Variants of a minibinder against a bacterial DinB-like domain-containing protein

The target was a DinB-like domain-containing protein from bacteria.

Target sequence: MATTTGAQLAHGIRQDIQELKKVCAGLDESIASSAPAGRWSPKEILSHLLGPEGSRLLPILTVFLDQDTPRIDIEAENPFFSENRARMSFAQLISEVEREYGRMAEFAAGLSREQLDRKARIPMLKDTPFGEYPTLEVWIGLLGGSEQSHLHFHTGQMREIMGELGVPPR

Starting binder sequence: DDDDPDDDLLPDLDLAVLTLRYLRRLSRRYREEGGSERERRRLRRMVRRWIRRSERLLEYLEERGDSHSAERVRRIIRQLRAILQ

The predicted pose of the binder on its target:
């Protein structure tokens, strides 16, 4: 597209949320808590999408607007699976992911072109197609709405893990 | 926090996959269209950086016993090394 609007970015995130929910629908709690040897459980995948315990996802976006070129560090490949999250049901974790990514989609929908063009410094993106200084537009697109997005990647991971756990394909 | 080009942060697997695809596309373009000496040197630096990052990711995954993801990263490393030939 010649330009991507905040509404288009929001739509992409919302579509990816719905696909994740579809993949996760009806999964038995005991299976959701199970992991193939050395791999993540379905609950751990959702926990990873929520990020470190105590962190909120929306501030990672709003900081683009509040600071000039803020530094953002990407989380390691880690589920961040706290005792608190382990006690939550699979359905509760799905609801938390939907809520957090939904808030990010709502935020994106209201952004002007000027706001979408603001940049952050993300050292891990150096020497990637996105560059060390991505715009907010690029960063939001990495969350959802594309084949390259975080939500899309981990939805695929969810399908793989569920298959390894013997869950019939949907 | 320090802005070290050799940074200690571990890459995410999805980022490693995306970056491999990108670097392979650049490599194909330069072979087919004749990249400049400067462009070729930059490509090699980028590939070497991502080999190092991928090796760190591999060590992390092996420590955790995630053999399935480790196999994927080993394939990524092999493909990155192939670019350097």
């Amino acid at each position: 597209m010649a330009t991507t609007t905040g509404a288009q970015l929001a739509h992409g995130i919302r579509q990816d949320i719905q696909e994740l929910k579809k993949v996760c629908a009806g999964l038995d709690e005991s299976i959701a808590s199970s992991a193939p040897a050395g791999r993540w459980s379905p609950k751990e995948i959702l926990s990873h999408l929520l990020g470190p315990e105590g962190s909120r996802l929306l501030p990672i976006l709003t900081v683009f607007l509040d600071q000039d070129t803020p530094r953002i560090d990407i989380e390691a490949e880690n589920p961040f699976f706290s005792e608190n999250r382990a006690r939550m049901s699979f359905a509760q974790l799905i609801s938390e992911v939907e809520r957090e990514y939904g808030r990010m989609a709502e935020f994106a929908a209201g952004l002007s072109r000027e706001q979408l063009d603001r940049k952050a410094r993300i050292p891990m993106l150096k020497d990637t197609p996105f560059g060390e200084y991505p715009t907010l537009e690029v960063w939001i697109g990495l969350l959802g709405g594309s084949e390259q997005s975080h939500l899309h990647f981990h939805t695929g991971q969810m399908r793989e893990i569920m298959g390894e756990l013997g869950v019939p394909p949907r | 926090d320090d802005d070290d080009p050799d940074d200690d942060l571990l890459p995410d697997l999805d980022l490693a996959v995306l970056t491999l695809r990108y670097l392979r596309r650049l490599s194909r373009r330069y072979r087919e269209e004749g990249g400049s000496e400067r462009e070729r040197r930059r490509l090699r630096r980028m590939v070497r950086r991502w080999i190092r990052r991928s090796e760190r990711l591999l060590e992390y995954l092996e420590e955790r016993g995630d053999s399935h993801s480790a196999e994927r990263v080993r394939r990524i490393i092999r493909q990155l090394r192939a670019i350097l030939q």

All structures and outcomes described here were computed from models of the binding interface, not measured.

The first variant carried the swap Arg49Tyr, in the binder's second helix, and was predicted to be very harmful. Arg49 had formed a salt bridge with the target's Asp127 and rested against both that residue and the like-charged Lys126. Tyrosine has no positive charge to pair with an aspartate, so loss of the bridge was a plausible cause. The variant could not be placed reliably on the target, however, which left its contacts unknown. The starting sequence remained the working design.

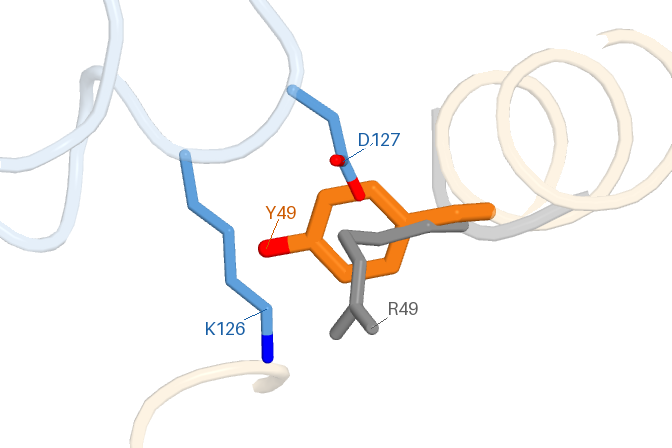
Arg49Tyr, with the old side chain in gray, the new one in orange and the target's Lys126 and Asp127 in blue. Only one of the repeated predictions is pictured each time, with dashes for its possible hydrogen bonds; the discussion ignores those that don't recur across predictions.

Asp7Ser, in the loop at the binder's N-terminus, was predicted to be harmless. Neither the aspartate nor the serine kept up any contact with the target, which probably explained why removing a charge here mattered so little. The swap was not kept.

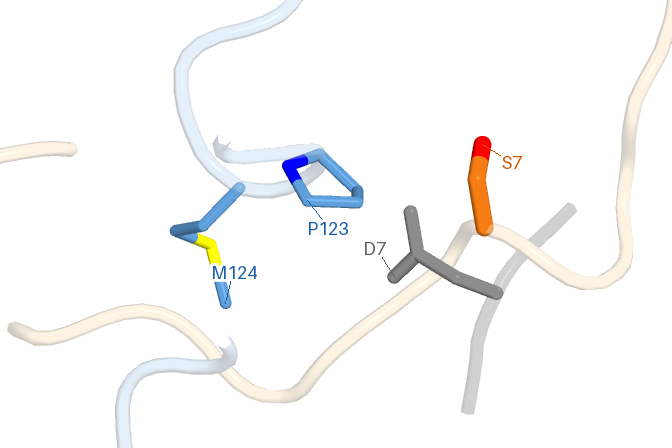
Asp7Ser, shown with Pro123 and Met124 of the target.

In the third helix, Arg72Leu was computed to be neutral. The arginine had only grazed the target's Phe153 and Glu160, and the leucine made no lasting contact. A hydrophobic side chain apparently found nothing to cover from this position, and the working design retained Arg72.

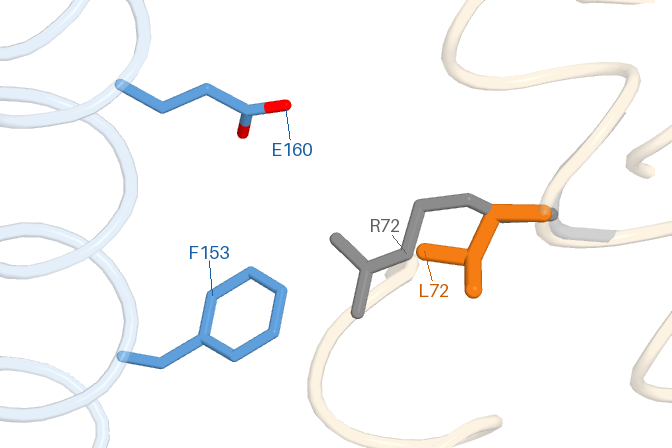
Arg72Leu, shown with Phe153 and Glu160 of the target.

The next variant combined Tyr22Thr in the first helix with Arg72Met in the third, and was computed to be unfavorable. Tyr22 had lain against the target's Thr128 and Pro129, whereas the smaller threonine reached only Pro129. The binder's Leu15 also lost contact with the target's Thr128, and Met72 lacked the arginine's faint contacts. Since position 72 had tolerated leucine, the missing aromatic ring was the likelier cause, although neither swap was tested alone. Both were dropped.

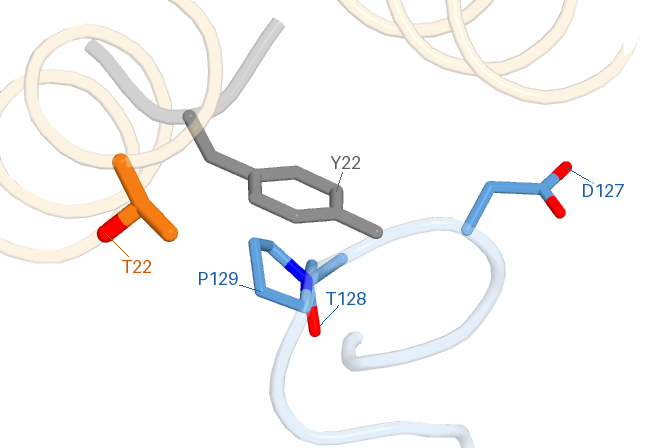
Tyr22Thr beside the target's Asp127, Thr128 and Pro129.

Leu57Ser, in the second helix, was predicted to be harmful. The leucine had just brushed the target's Glu77, and the serine had no consistent partner there. So small a change in contacts did not explain the result. Serine favors helices less than leucine and offers little hydrophobic surface, so the cost may have fallen on the binder's own fold. Leu57 stayed.

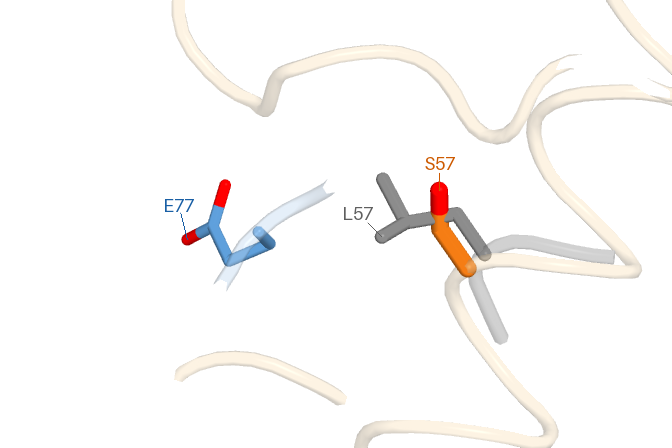
Leu57Ser, shown with Glu77 of the target.

Asp14His, near the start of the first helix, was computed to be favorable. The aspartate had hydrogen-bonded to the target's His150 and leaned on Phe153. The histidine instead bonded to the backbone of the target's Gln148 and settled against Ser149, His150 and Phe153. A flat ring able to form hydrogen bonds probably suited this partly aromatic patch better than a carboxylate, which is costly to shield from water. Elsewhere, the binder's Asp12 came against the target's Glu77, while its Trp50 and Arg53 lost hydrogen bonds to the target backbone at Asp127 and Lys126, respectively. This variant became the working design.

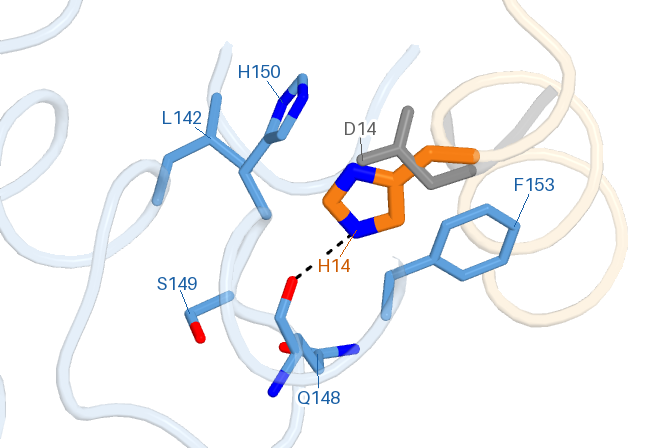
Asp14His among the target's Leu142, Gln148, Ser149, His150 and Phe153.

Further along the first helix, Leu23Arg was predicted to be harmful. The leucine had been in only slight contact with the target's Asp127, and the arginine formed a hydrogen bond to that residue's backbone. The binder also gained a salt bridge from Asp7 to the target's Lys126. At the same time, its Leu10, Pro11 and Tyr22 came away from the target's Ala76, Met124 and Thr128, respectively. The added polar contacts seemed not to make up for the lost nonpolar packing, and the swap was set aside.

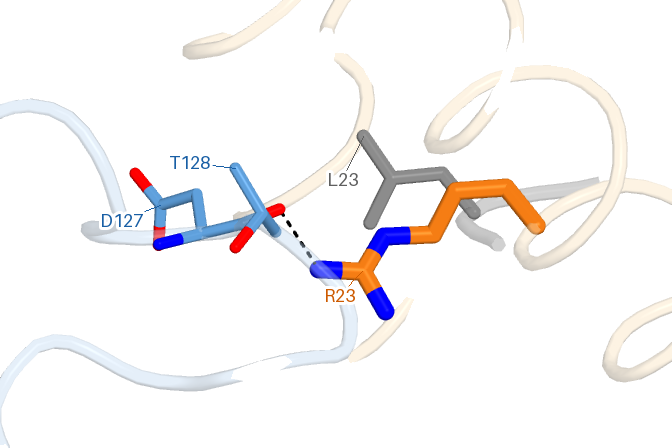
Leu23Arg beside the target's Asp127 and Thr128.

The swap Tyr22Phe, also in the first helix, was predicted to be harmless. In the working design the tyrosine lay across the target's Asp127, Thr128 and Pro129, and phenylalanine still covered the latter two. The binder's Arg53 regained its hydrogen bond to the backbone of the target's Lys126. The result suggested that the ring did the useful work at position 22 and that the hydroxyl was dispensable. The working design was unchanged.

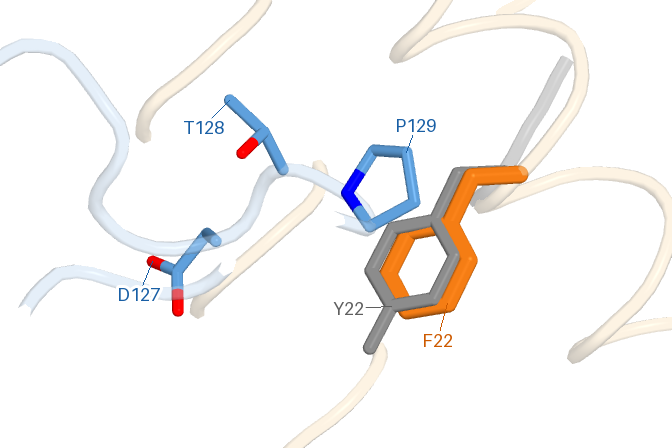
Tyr22Phe beside the target's Asp127, Thr128 and Pro129.

Gly65Gln, in the loop between the second and third helices, was computed to make no real difference. Glycine had skimmed the target's Ala37 and Gly38, and glutamine skimmed only Gly38. Some packing shifted elsewhere: the binder's Val17 met the target's Phe153, for example, while its Leu10 left the target's Ala76. The longer side chain appeared to find no close partner of its own, and it was not carried forward.

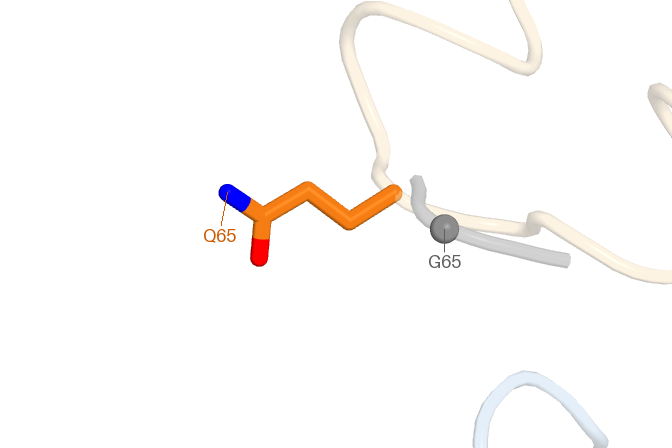
Gly65Gln, with no target residue near enough to be drawn.

A neutral result was also computed for Asp6Glu, in the N-terminal loop. Both side chains formed salt bridges with the target's Arg71 and Arg121, touched Pro123 and sat near the like-charged Glu132. Glutamate keeps the charge and adds one methylene group, a difference that a loop could presumably absorb. Asp6 was retained.

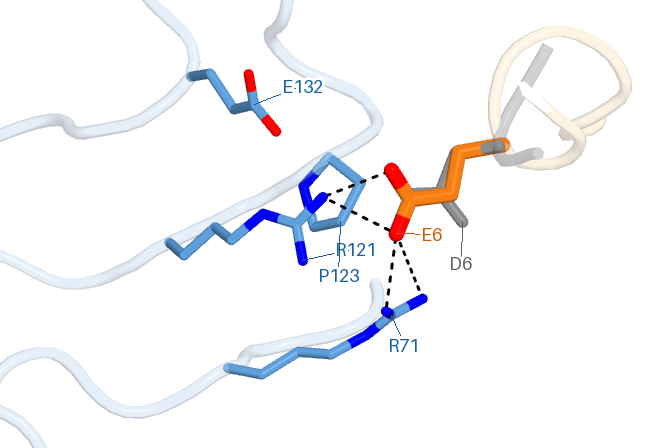
Asp6Glu among the target's Arg71, Arg121, Pro123 and Glu132.

Tyr22Trp, in the first helix, was predicted to be helpful. Tryptophan lay against the same target residues as tyrosine had: Asp127, Thr128 and Pro129. Nearby, the binder's Leu15 gained contact with the target's Phe130. The binder's Trp50 lost a hydrogen bond to the target backbone at Lys126, but made one at Asp127 and packed against that residue. The broader indole ring may have covered this target loop more fully and helped seat its neighbors. That reading agreed with the neutral phenylalanine and with the unfavorable variant containing threonine. Trp22 joined His14 in the working design.

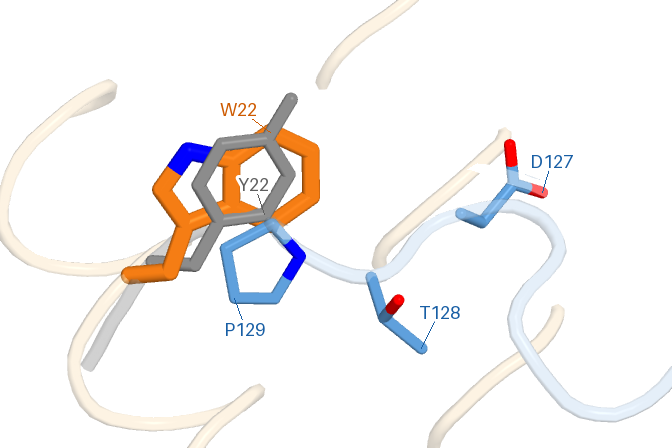
Tyr22Trp beside the target's Asp127, Thr128 and Pro129.

Close to the N-terminus, Asp4Ile was predicted to be harmless. The aspartate had made a salt bridge with the target's Lys126, while the isoleucine had no stable contact. The binder's Asp6 also lost its bridges to the target's Arg71 and Arg121, along with its contact with Pro123. That these losses cost so little suggested that the acidic tail contributed only weakly, as is common for charge pairs on flexible, exposed segments. The swap was not adopted.

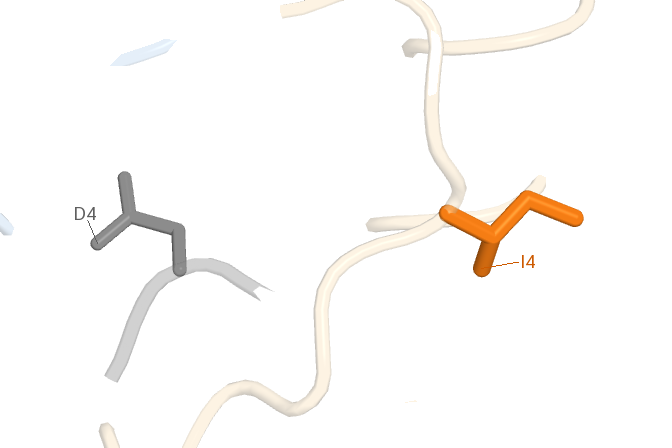
Asp4Ile, with the old binder laid onto the new pose and no target residue near enough to be drawn.

A variant pairing Trp50Lys in the second helix with His68Tyr in the third was computed to be strongly unfavorable. Trp50 had hydrogen-bonded to the backbone of the target's Asp127 and pressed against Asp127 and Thr128, and lysine kept only the packing with Asp127. Tyr68 still lay against the target's Arg39 but lacked the histidine's hydrogen bond to it. In addition, the binder's Leu15 lost the target's Thr128 and Phe130, and its Pro11 lost the target's Met124. Each swap removed a hydrogen bond in a different part of the interface, so either or both could have been responsible. Neither was kept.

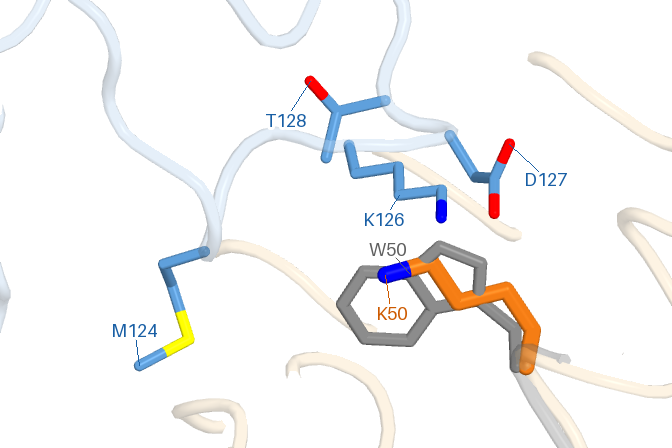
Trp50Lys, shown with Met124, Lys126, Asp127 and Thr128 of the target.

Together, Leu10Met in the N-terminal loop and Tyr60Leu in the second helix were computed to be neutral. Leu10 had rested on the target's Ala76, whereas methionine only grazed Ala76 and Met124. Leu60 stayed against the target's Glu77 but could not make the tyrosine's hydrogen bonds to the Glu77 backbone and to Asn78. Other contacts came and went, with the binder's Asp66 newly meeting the target's Gly38 and Arg39. The tyrosine's bonds may have been worth little, or gains and losses may have cancelled. The working design stayed as it was.

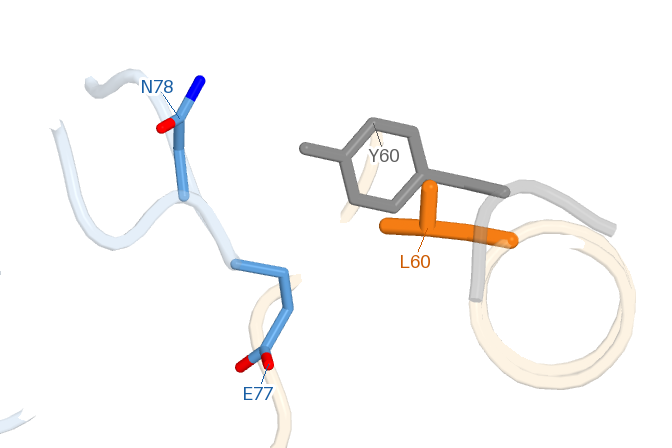
Tyr60Leu beside the target's Glu77 and Asn78.

Leu15Asn, in the first helix, was computed to be unfavorable. The leucine had nestled among the target's Met124, Leu125, Thr128 and Phe130, a largely nonpolar group. Asparagine made only glancing contact with Met124 and Leu125, and the binder's neighboring Leu10, Pro11 and His14 each lost some packing as well. A polar amide was probably a poor match for a surface that offered it few hydrogen-bond partners in exchange for water. Leu15 was retained.

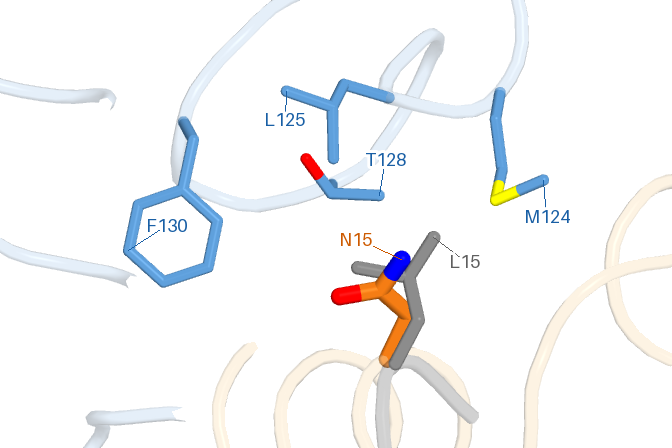
Leu15Asn among the target's Met124, Leu125, Thr128 and Phe130.

Asp12Ser, just before the first helix, and Asp66Gln, in the loop before the third, were jointly predicted to be helpful. Asp12 had sat against the target's Glu77, putting two negative charges close together, while the serine only brushed Ala76, Glu77 and Met124. Gln66 kept the hydrogen bond that Asp66 had made to the target's Trp40. The gain came even though the binder's Leu9, Leu10 and Pro11 lost packing against the target's Met124 or Ala76. Relief of charge repulsion was a reasonable explanation, but the effects of the two swaps could not be separated. Both entered the working design.

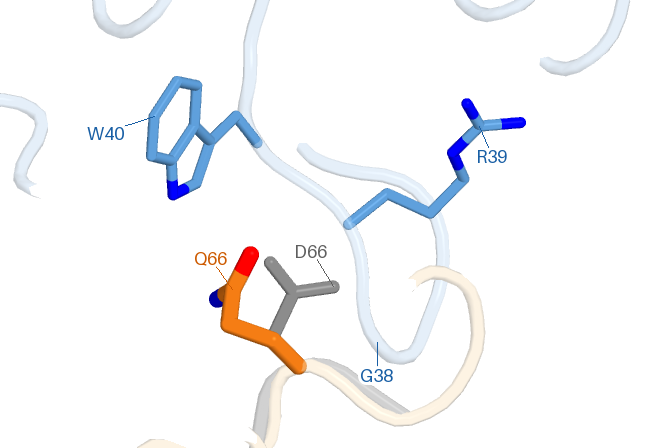
Asp66Gln beside the target's Gly38, Arg39 and Trp40.

Gly65Asn, in the loop before the third helix, was predicted to be harmless. Glycine and asparagine alike made only marginal contact with the target's Gly38. As with glutamine earlier, the position seemed too peripheral for an added amide to matter, and Gly65 stayed.

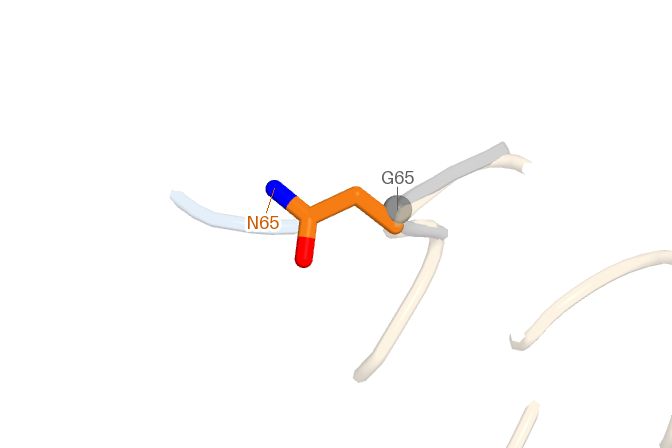
Gly65Asn, with no target residue near enough to be drawn.

The best design overall carried Asp12Ser, Asp14His, Tyr22Trp and Asp66Gln. It was computed to be far more favorable than the starting binder, and its interface was predicted with confidence.

Final binder sequence: DDDDPDDDLLPSLHLAVLTLRWLRRLSRRYREEGGSERERRRLRRMVRRWIRRSERLLEYLEERGQSHSAERVRRIIRQLRAILQ

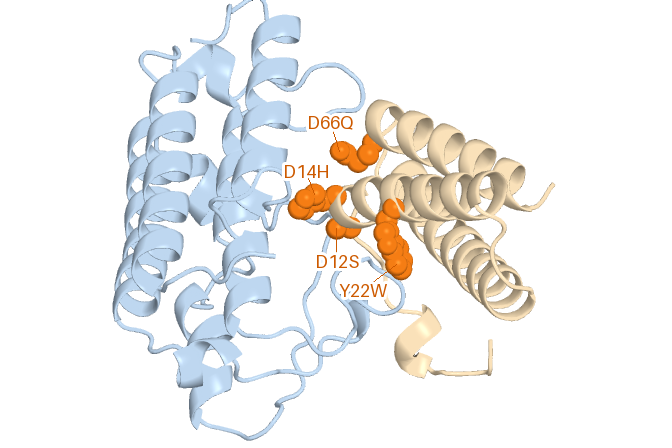
The whole final complex, with the target in pale blue, the binder in pale orange and the side chains that differ from the start as orange spheres.

Taken together, the predictions favored a binder that covered the target's stretch from Met124 to Phe130 with large side chains. On the binder, that meant a hydrophobic leucine at position 15 and an aromatic ring at 22, where tryptophan was the best of those tried. Beside them, Arg49 paired its charge with the target's Asp127, and Trp50 bonded to that residue's backbone, though Trp50 was never changed alone. Against the target's Gln148 to Phe153 patch, the predictions preferred histidine to aspartate at binder position 14. They also favored the uncharged pair of Ser12, near the target's Glu77, and Gln66, at its Trp40, with the binder's His68 hydrogen-bonded to the target's Arg39 close by.

The predictions argued against a polar side chain at binder position 15, tyrosine at 49 and probably a small residue at 22, and against replacing Trp50 and His68 together. They also favored keeping Leu23 and Leu57 over arginine and serine, respectively, even though both leucines scarcely met the target when they were swapped. The swaps tried singly in the acidic tail and at positions 65 and 72 left predicted binding about the same.